# Side-chain replacements in a minibinder against a Leptospira SRPBCC family protein

Target, an SRPBCC family protein from Leptospira: MKFTVSIDIHKPLDFVIQTFDDPVNLKRWMKGLESFEPISGNPGQPGAKSKLTFNLNGRKMEMEETITVRNLPKEFSGTYEVGGIWNLVQNQFEALSPNLTRYTSVQEFRMKAPMKWFSLLLKPMFRKQSTQHLQSFKEFTESLES

Starting binder, 65 residues: MLREEDVEDIMERVAKRFMKKFENSDDDDGGFNSLVVFYHLLEELMEEFEEELEEYRRSRRRRRR

The predicted pose of the binder on its target:
């Protein structure tokens, strides 16, 4: 199951990238993130693996992140795994003007039936949630002094 | 033995009910990681599907006395 979402951020590209690429910011805008623990490799570099722990309304879960591409300012990409779900996220950035940046998230999900069938039916919900996730980053980034 | 079209009907009903419940949710903070939310949604939906499937099986057994 594949989809693409994008959002426009009223900040310069270099500011958006600095905000995105700073691990200190993750807990500030990614609600529910409790820990980010390196497992192997150099943090933030291709091949690096990390364990992320989330608390969603009292329900805890762990996922494994693997960085696959670091080509900033154009792209930063990783894979995420939890509960038999594999997710590829390609984060892409483009300056539309000196103070306007487009953040595009290209996503792919892989899972087995019957979960796969449900994911196809629920694709509009997944797109909506992903857009809300990008919106949270936009709101955080735009709230900062540039 | 379950018929394929009956399973598909159950899947569609569960998915539609779940989508309506999600759309009526007023969560105004989308700051959660998308995979976290997706995993929870799919897990909950799978539980509902399994419940509906068991009720269907139970109904079939009662009709086949």
């Amino acid at each position: 199951m594949k989809f693409t979402v994008s959002i426009d951020i009223h900040k310069p590209l270099d500011f958006v990238i600095q905000t995105f690429d700073d691990p200190v910011n993750l807990k500030r805008w990614m609600k529910g993130l409790e820990s980010f623990e390196p497992i192997s490799g150099n943090p933030g570099q291709p091949g690096a693996k990390s364990k992320l722990t989330f608390n969603l309304n009292g329900r805890k879960m762990e996922m494994e992140e693997t960085i696959t591409v670091r080509n900033l300012p154009k792209e930063f990409s990783g894979t995420y795994e939890v509960g038999g779900i594999w997710n590829l996220v390609q984060n892409q950035f483009e300056a539309l003007s000196p103070n306007l940046t487009r953040y595009t998230s290209v996503q792919e999900f892989r899972m087995k039936a019957p979960m796969k069938w449900f994911s196809l039916l629920l694709k509009p919900m997944f797109r909506k949630q992903s857009t809300q996730h990008l919106q949270s980053f936009k709101e955080f980034t735009e709230s900062l002094e540039s | 033995m379950l018929r394929e079209e009956d399973v598909e009907d159950i899947m569609e009903r569960v998915a539609k009910r779940f989508m309506k419940k999600f759309e009526n949710s007023d969560d105004d903070d989308g700051g959660f990681n998308s995979l976290v939310v997706f995993y929870h949604l799919l897990e909950e939906l799978m539980e509902e599907f399994e419940e509906e499937l068991e009720e269907y099986r139970r109904s079939r057994r009662r009709r086949r006395r």

The site combined nonpolar target strand residues (Phe54, Leu56, Met61, Met63, Ile85, Phe109) with a helical stretch running from Pro114 to His133. The binder's first helix lay against target Trp117 through Met125, its loop passed target Lys31 and His133, and its second helix touched both strands and helices.

All structures and binding changes here came from a computational model assessing predicted interfaces, not from measurement. Each variant was built on, and compared with, the best design so far, called the incumbent.

## F22H

Binder Phe22, in the first helix, rested on target Met125. Predicted affinity was essentially unchanged, and the incumbent stayed. Histidine kept the contact, suggesting that either ring could serve.

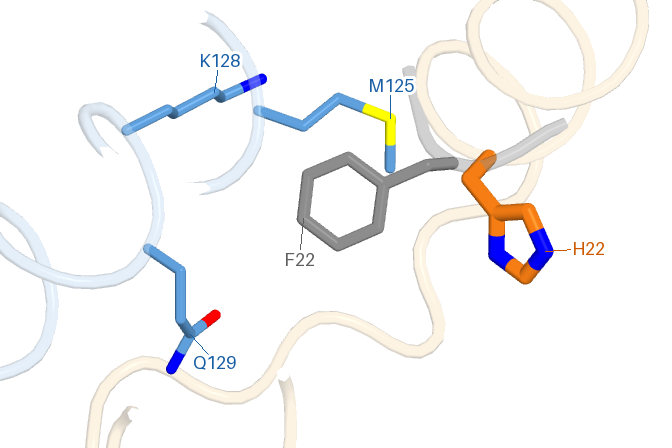
F22H near target Met125, Lys128 and Gln129, with the old side chain gray, the new one orange and target residues blue. Each close-up shows one of several predicted models, with close polar atoms joined by dashes; a bond that most other predictions lack is treated as absent in the text.

## D29Y

Binder Asp29, in the loop, had no steady partner. The predicted effect was positive, and D29Y was carried forward. Tyr29 lay against target Leu56 and hydrogen-bonded to target Gln129 through the backbone. Covering a nonpolar side chain with a ring probably helped, as may new bonds from binder Phe32 and Ser34 to that glutamine.

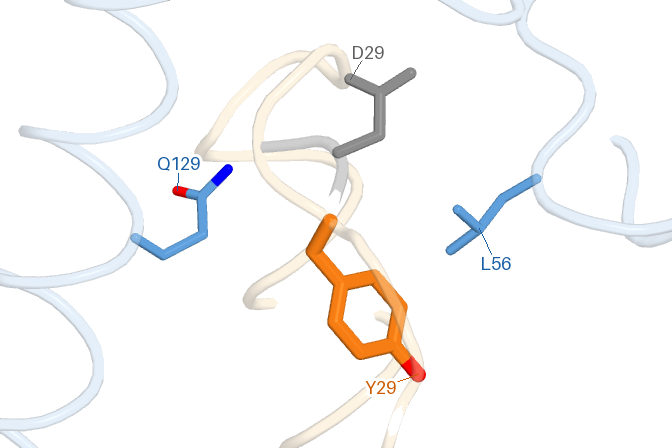
D29Y with target Leu56 and Gln129, the old binder laid onto the new pose.

## E43P

Binder Glu43, in the second helix, now only grazed target Arg59 and Met115. The variant was a better predicted binder and became the incumbent. Pro43 merely brushed target Arg59, so direct contact did not explain the gain. Proline may have adjusted the helix: binder Val14 gained target Phe118, and the loop's hydrogen bonds rearranged.

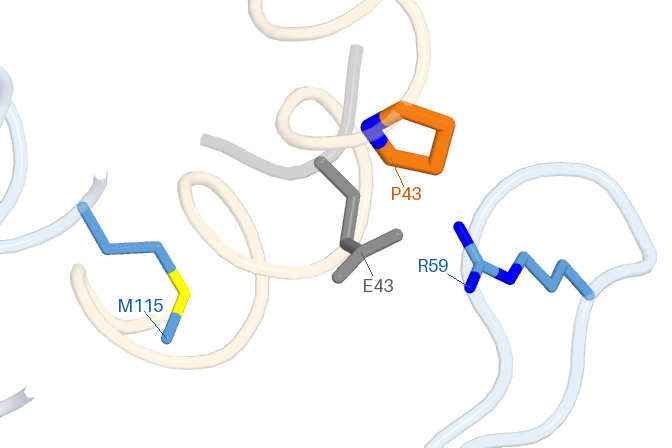
E43P beside target Arg59 and Met115.

## F38M

Binder Phe38, in the second helix, sat among target Ile85, Met111, Met125 and Phe126. Predicted affinity was lower, and phenylalanine stayed. Met38 reached target Phe109 but lost Met125; a flexible chain probably filled this hollow less well than a ring.

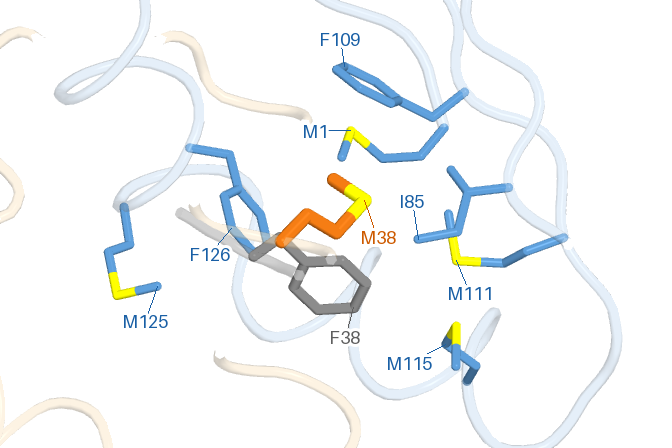
F38M among target Ile85, Phe109, Met111, Met125 and Phe126.

## M11F + A15L + D28G + L45Y

Binder Met11, Ala15 and Leu45 surrounded target Phe118, also touching Trp117, Leu121 and Leu122, respectively; binder Asp28 had no steady partner. The set was predicted to destabilize the complex greatly and was dropped. Phe11 shifted toward target Pro114 and Met115, Leu15 kept its partners, and Gly28 and Tyr45 had none. Enlarging several neighbors may have crowded this patch, though no replacement was isolated.

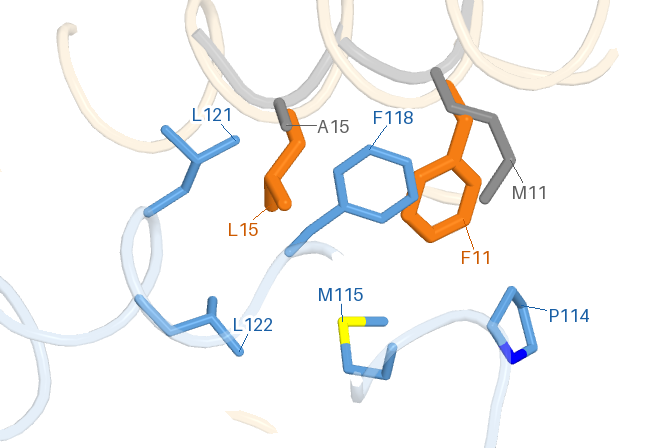
M11F and A15L near target Pro114, Met115, Phe118 and Leu121, the old binder laid onto the new pose.

## F32T + Y39A + H40Y + L45A

Binder Phe32 touched target Lys31, Gly32 and Leu56. In the binder's second helix, Tyr39 covered target Met61, Val82 and Gly83, His40 met target Leu56, Arg59 and Met61, and Leu45 met target Phe118 and Leu122. The predicted effect was negative, leaving the incumbent in place. Thr32 and Tyr40 formed hydrogen bonds, but Ala39 kept only target Val82 and Ala45 scarcely reached target Phe118. Lost nonpolar coverage plausibly outweighed the polar gains.

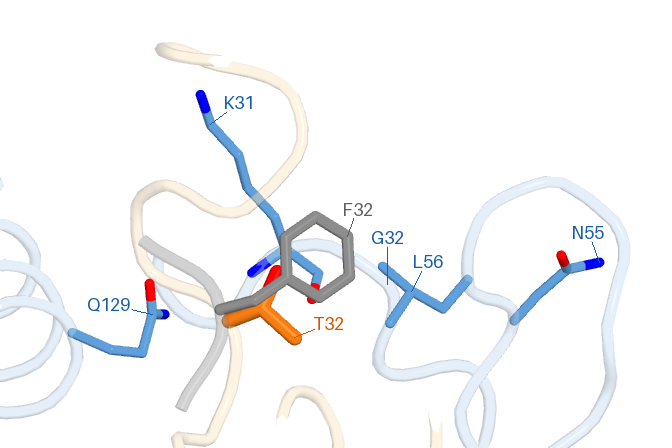
F32T near target Lys31, Gly32, Leu56 and Gln129.

## F22L + G31F + N33D + P43I

Binder Phe22 touched target Met125, loop residues Gly31 and Asn33 engaged target His133, and Pro43 skimmed target Arg59. This variant was a poorer predicted binder and was set aside. The pose shifted: Asp33 formed a salt bridge with target Lys31, Leu22 hardly met target Met125, and Phe31 and Ile43 had no steady partners. Losing glycine's flexibility may have contributed.

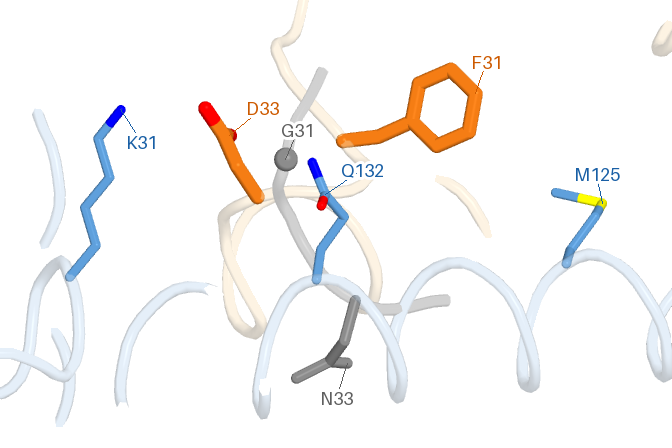
N33D and G31F near target Lys31, Met125 and Gln132, the old binder laid onto the new pose.

## N33Q

Binder Asn33 leaned on target His133. The predicted effect was neutral, so asparagine remained. The longer glutamine also reached target Met30, without evident benefit.

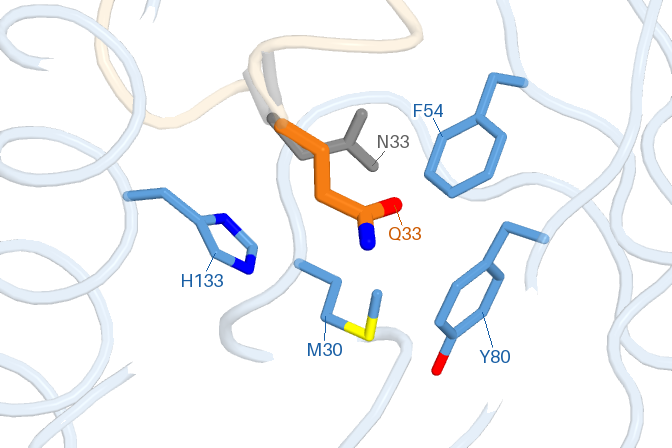
N33Q among target Met30, Phe54, Tyr80 and His133.

## H40Y

Binder His40 touched target Leu56 and Met61, with a backbone hydrogen bond to Arg59. Predicted affinity held level, and the incumbent stood. Tyr40 kept these contacts and added a hydrogen bond to target Asn57, which perhaps only replaced a bond to water.

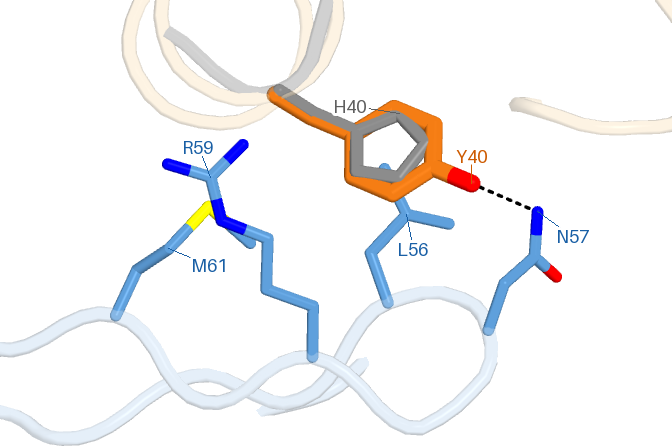
H40Y beside target Leu56, Asn57, Arg59 and Met61.

## E12K

Binder Glu12, in the first helix, just reached target Leu121. Reversing its charge left predicted affinity about the same and was not retained. Lys12 lay more fully against that leucine, but the position seemed peripheral.

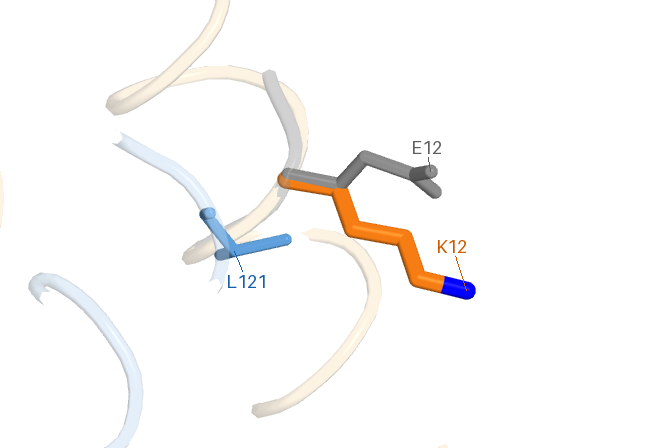
E12K beside target Leu121.

## F32Y + N33E + L35R + F38L

Binder Phe32 and Asn33 held their loop contacts, including target Leu56 and His133, and Phe38 occupied its hollow. Binder Leu35, in the second helix, nestled among target Met63, Tyr80, Val82, Ile85 and Phe109. The combination was predicted to destabilize the complex and was discarded. Tyr32 and Glu33 kept the same partners, while Leu38 traded target Met125 for Phe109. Arg35 hydrogen-bonded to target Asn87 but lost Val82 and Ile85. Burying a charge there was a likely cost, as was removing the ring at position 38.

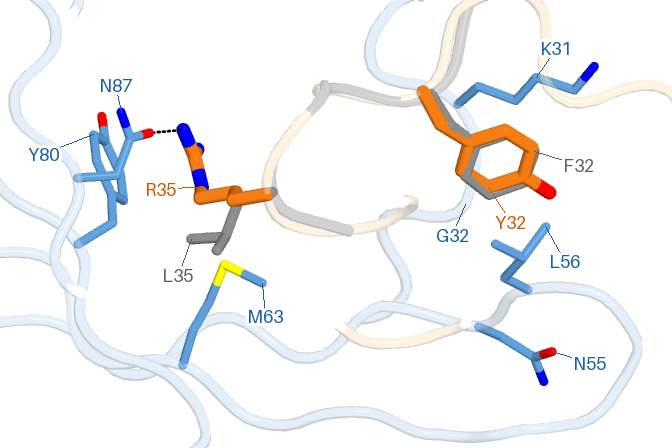
F32Y and L35R with target Lys31, Leu56, Met63, Tyr80 and Asn87.

## V36Y

Binder Val36, in the second helix, fitted against target Phe54, Leu56 and Met61. Predicted affinity was much lower, and valine stayed. Tyr36 had the same partners, but binder Tyr29, Asn33 and Ser34 lost contacts with target Leu56, His133 and Phe126, respectively. The bulky ring probably displaced its neighbors.

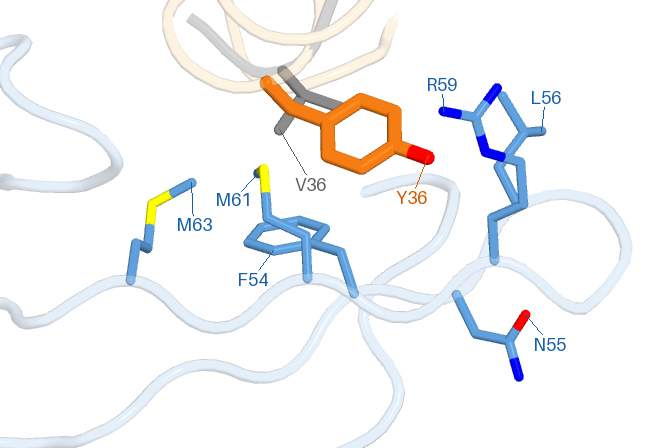
V36Y against target Phe54, Leu56 and Met61.

## D28E

Binder Asp28, in the loop, lacked a steady partner. The variant was an equivalent predicted binder and was not adopted. Glu28 hydrogen-bonded to target Asn57 while binder Gly31 lost its bond to target His133, possibly an even trade.

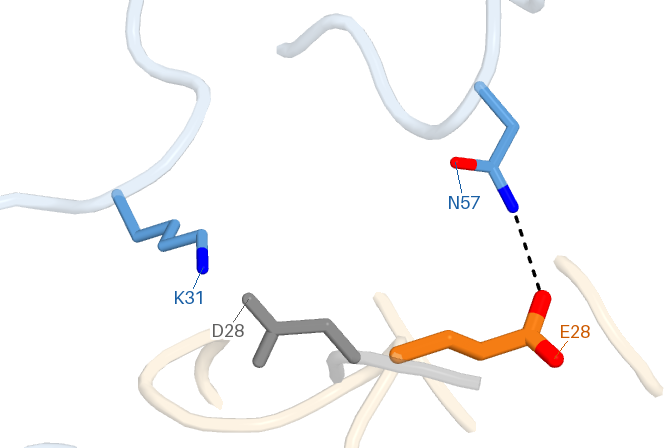
D28E near target Lys31 and Asn57.

## F22H + F32T + N33P + S34T

Binder Phe22 touched target Met125, Phe32 lay along target Lys31, Gly32 and Leu56, and Asn33 met target His133. Binder Ser34, opening the second helix, touched target Phe126 and Gln129 and hydrogen-bonded to Ser130. Together the replacements were predicted to stabilize the complex, giving a new incumbent.

His22 kept its partner, and Thr32 bonded to the backbone of target Lys31. Pro33 added target Met30 and Phe54, while Thr34 added target Phe109 and a bond to the Ser130 backbone. Proline often suits the start of a helix, and threonine adds a methyl while keeping serine's hydroxyl. Credit could not be divided, however: F22H alone had been neutral, and F32T had appeared in a losing set.

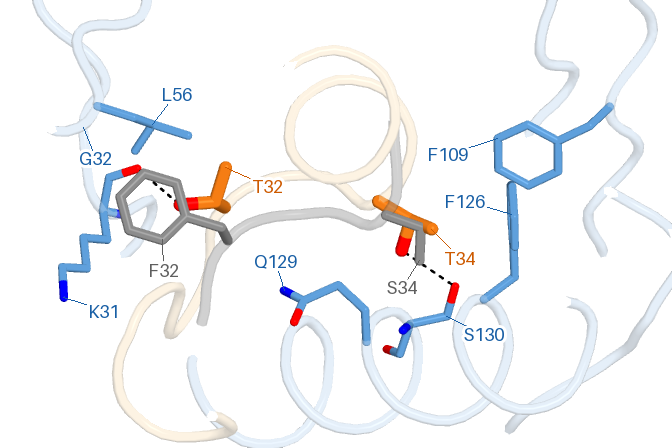
S34T and F32T with target Lys31, Leu56, Phe109, Phe126, Gln129 and Ser130.

## P43F

Binder Pro43 made only glancing contact with target Arg59. The predicted effect was strongly negative, and proline stayed. Phe43 pressed against that arginine, but binder Val14, Ala15 and Met19 lost contacts with the target's helical stretch. This fitted the idea that position 43 influenced how the helices sat.

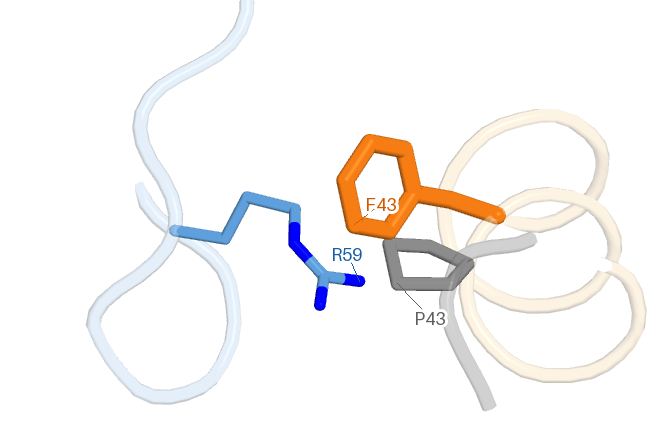
P43F beside target Arg59.

## M19R + D26M + Y39A + F49Y

Binder Met19 touched target Leu122, Pro124 and Met125, and Asp26 formed a salt bridge with target Lys128. Binder Tyr39 covered target Met61, Val82 and Gly83, and Phe49 met target Phe118. Predicted affinity showed no clear change, so the incumbent remained. Arg19 kept only target Met125, and Ala39 only target Val82. Met26 reached target Met125, Gln129 and Gln132, and Tyr49 added target Pro114, so gains may have offset losses.

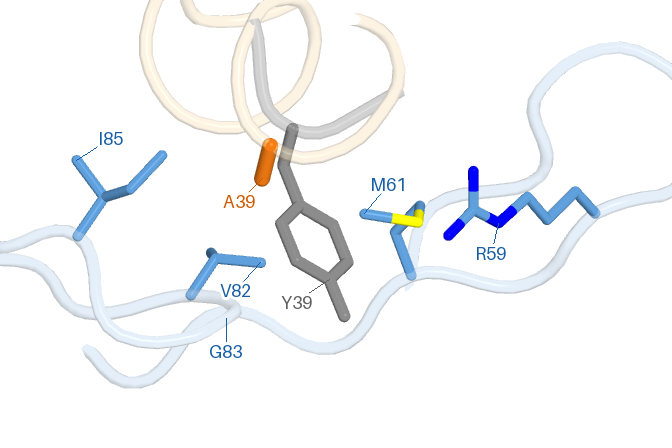
Y39A near target Met61, Val82 and Gly83.

## M19R + D28T + H40Y + L45A

Binder Met19 and Leu45 both touched target Leu122, Asp28 had a backbone bond to target Lys31, and His40 adjoined target Leu56, Arg59 and Met61. The result was a far poorer predicted binder, which was dropped. Thr28 and Tyr40 kept their partners, Arg19 lost target Pro124 but bonded to the Leu121 backbone, and Ala45 lost target Leu122. Since H40Y and M19R had appeared in neutral variants, L45A was a plausible but unproven cause.

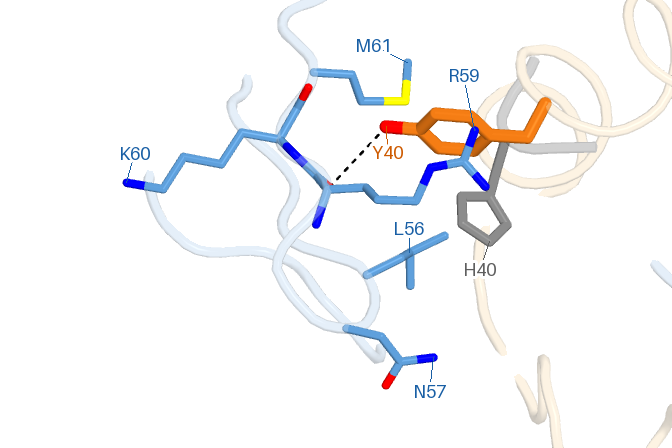
H40Y beside target Leu56, Arg59 and Met61.

## E12L

Binder Glu12 again only skirted target Leu121. The predicted effect was negligible, and glutamate remained. Leu12 came no closer, consistent with a position at the interface's edge.

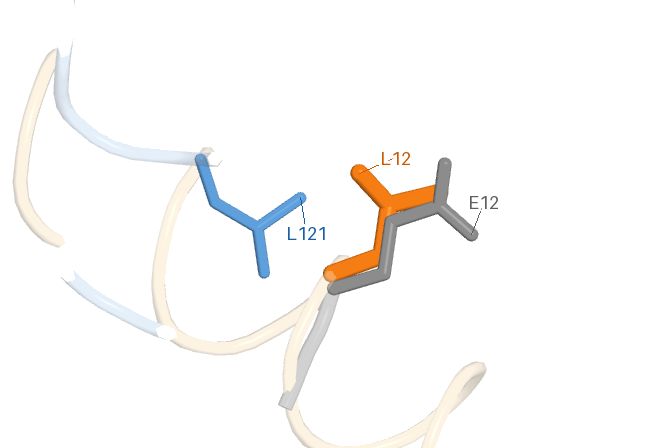
E12L beside target Leu121.

## The final design and the target's preferences

The best design carried F22H + D29Y + F32T + N33P + S34T + E43P. Its predicted affinity was far higher than the start's, and its modelled interface was confident.

Final binder: MLREEDVEDIMERVAKRFMKKHENSDDDYGGTPTLVVFYHLLPELMEEFEEELEEYRRSRRRRRR

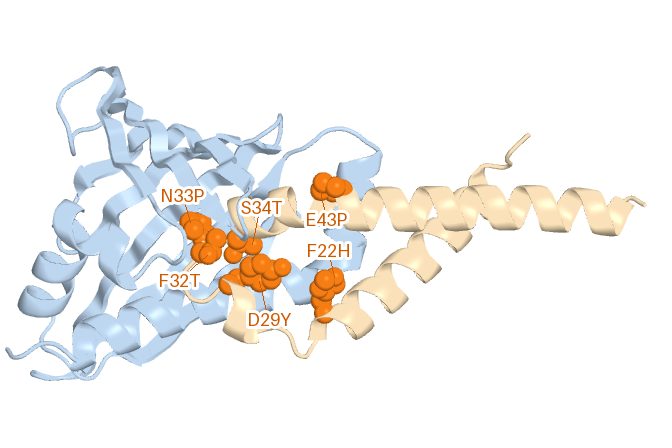
The final complex, target pale blue and binder pale orange, with side chains differing from the start as orange spheres.

The predictions favored a well-fitted nonpolar core on the binder's second helix: leucine at 35 against the target's strands, compact valine at 36 by target Phe54, and an aromatic ring at 38 by target Ile85 and Phe126. Binder Met11, Ala15 and Leu45 covered the patch around target Phe118 and Leu122, and every combination that changed Leu45 fared worse.

In and just after the binder's loop, they favored tyrosine at 29 against target Leu56 and, as a group, Thr32, Pro33 and Thr34, whose threonines offered hydrogen bonds to target Lys31 and Ser130. Proline was preferred at binder position 43, while positions 12, 22, 28 and 40 tolerated the single replacements tried.

They disfavored large rings at binder positions 36 and 43, methionine at 38 and, less certainly, a charge at 35 or bulk at 31. Extra hydrogen bonds at the rim did not by themselves raise predicted affinity.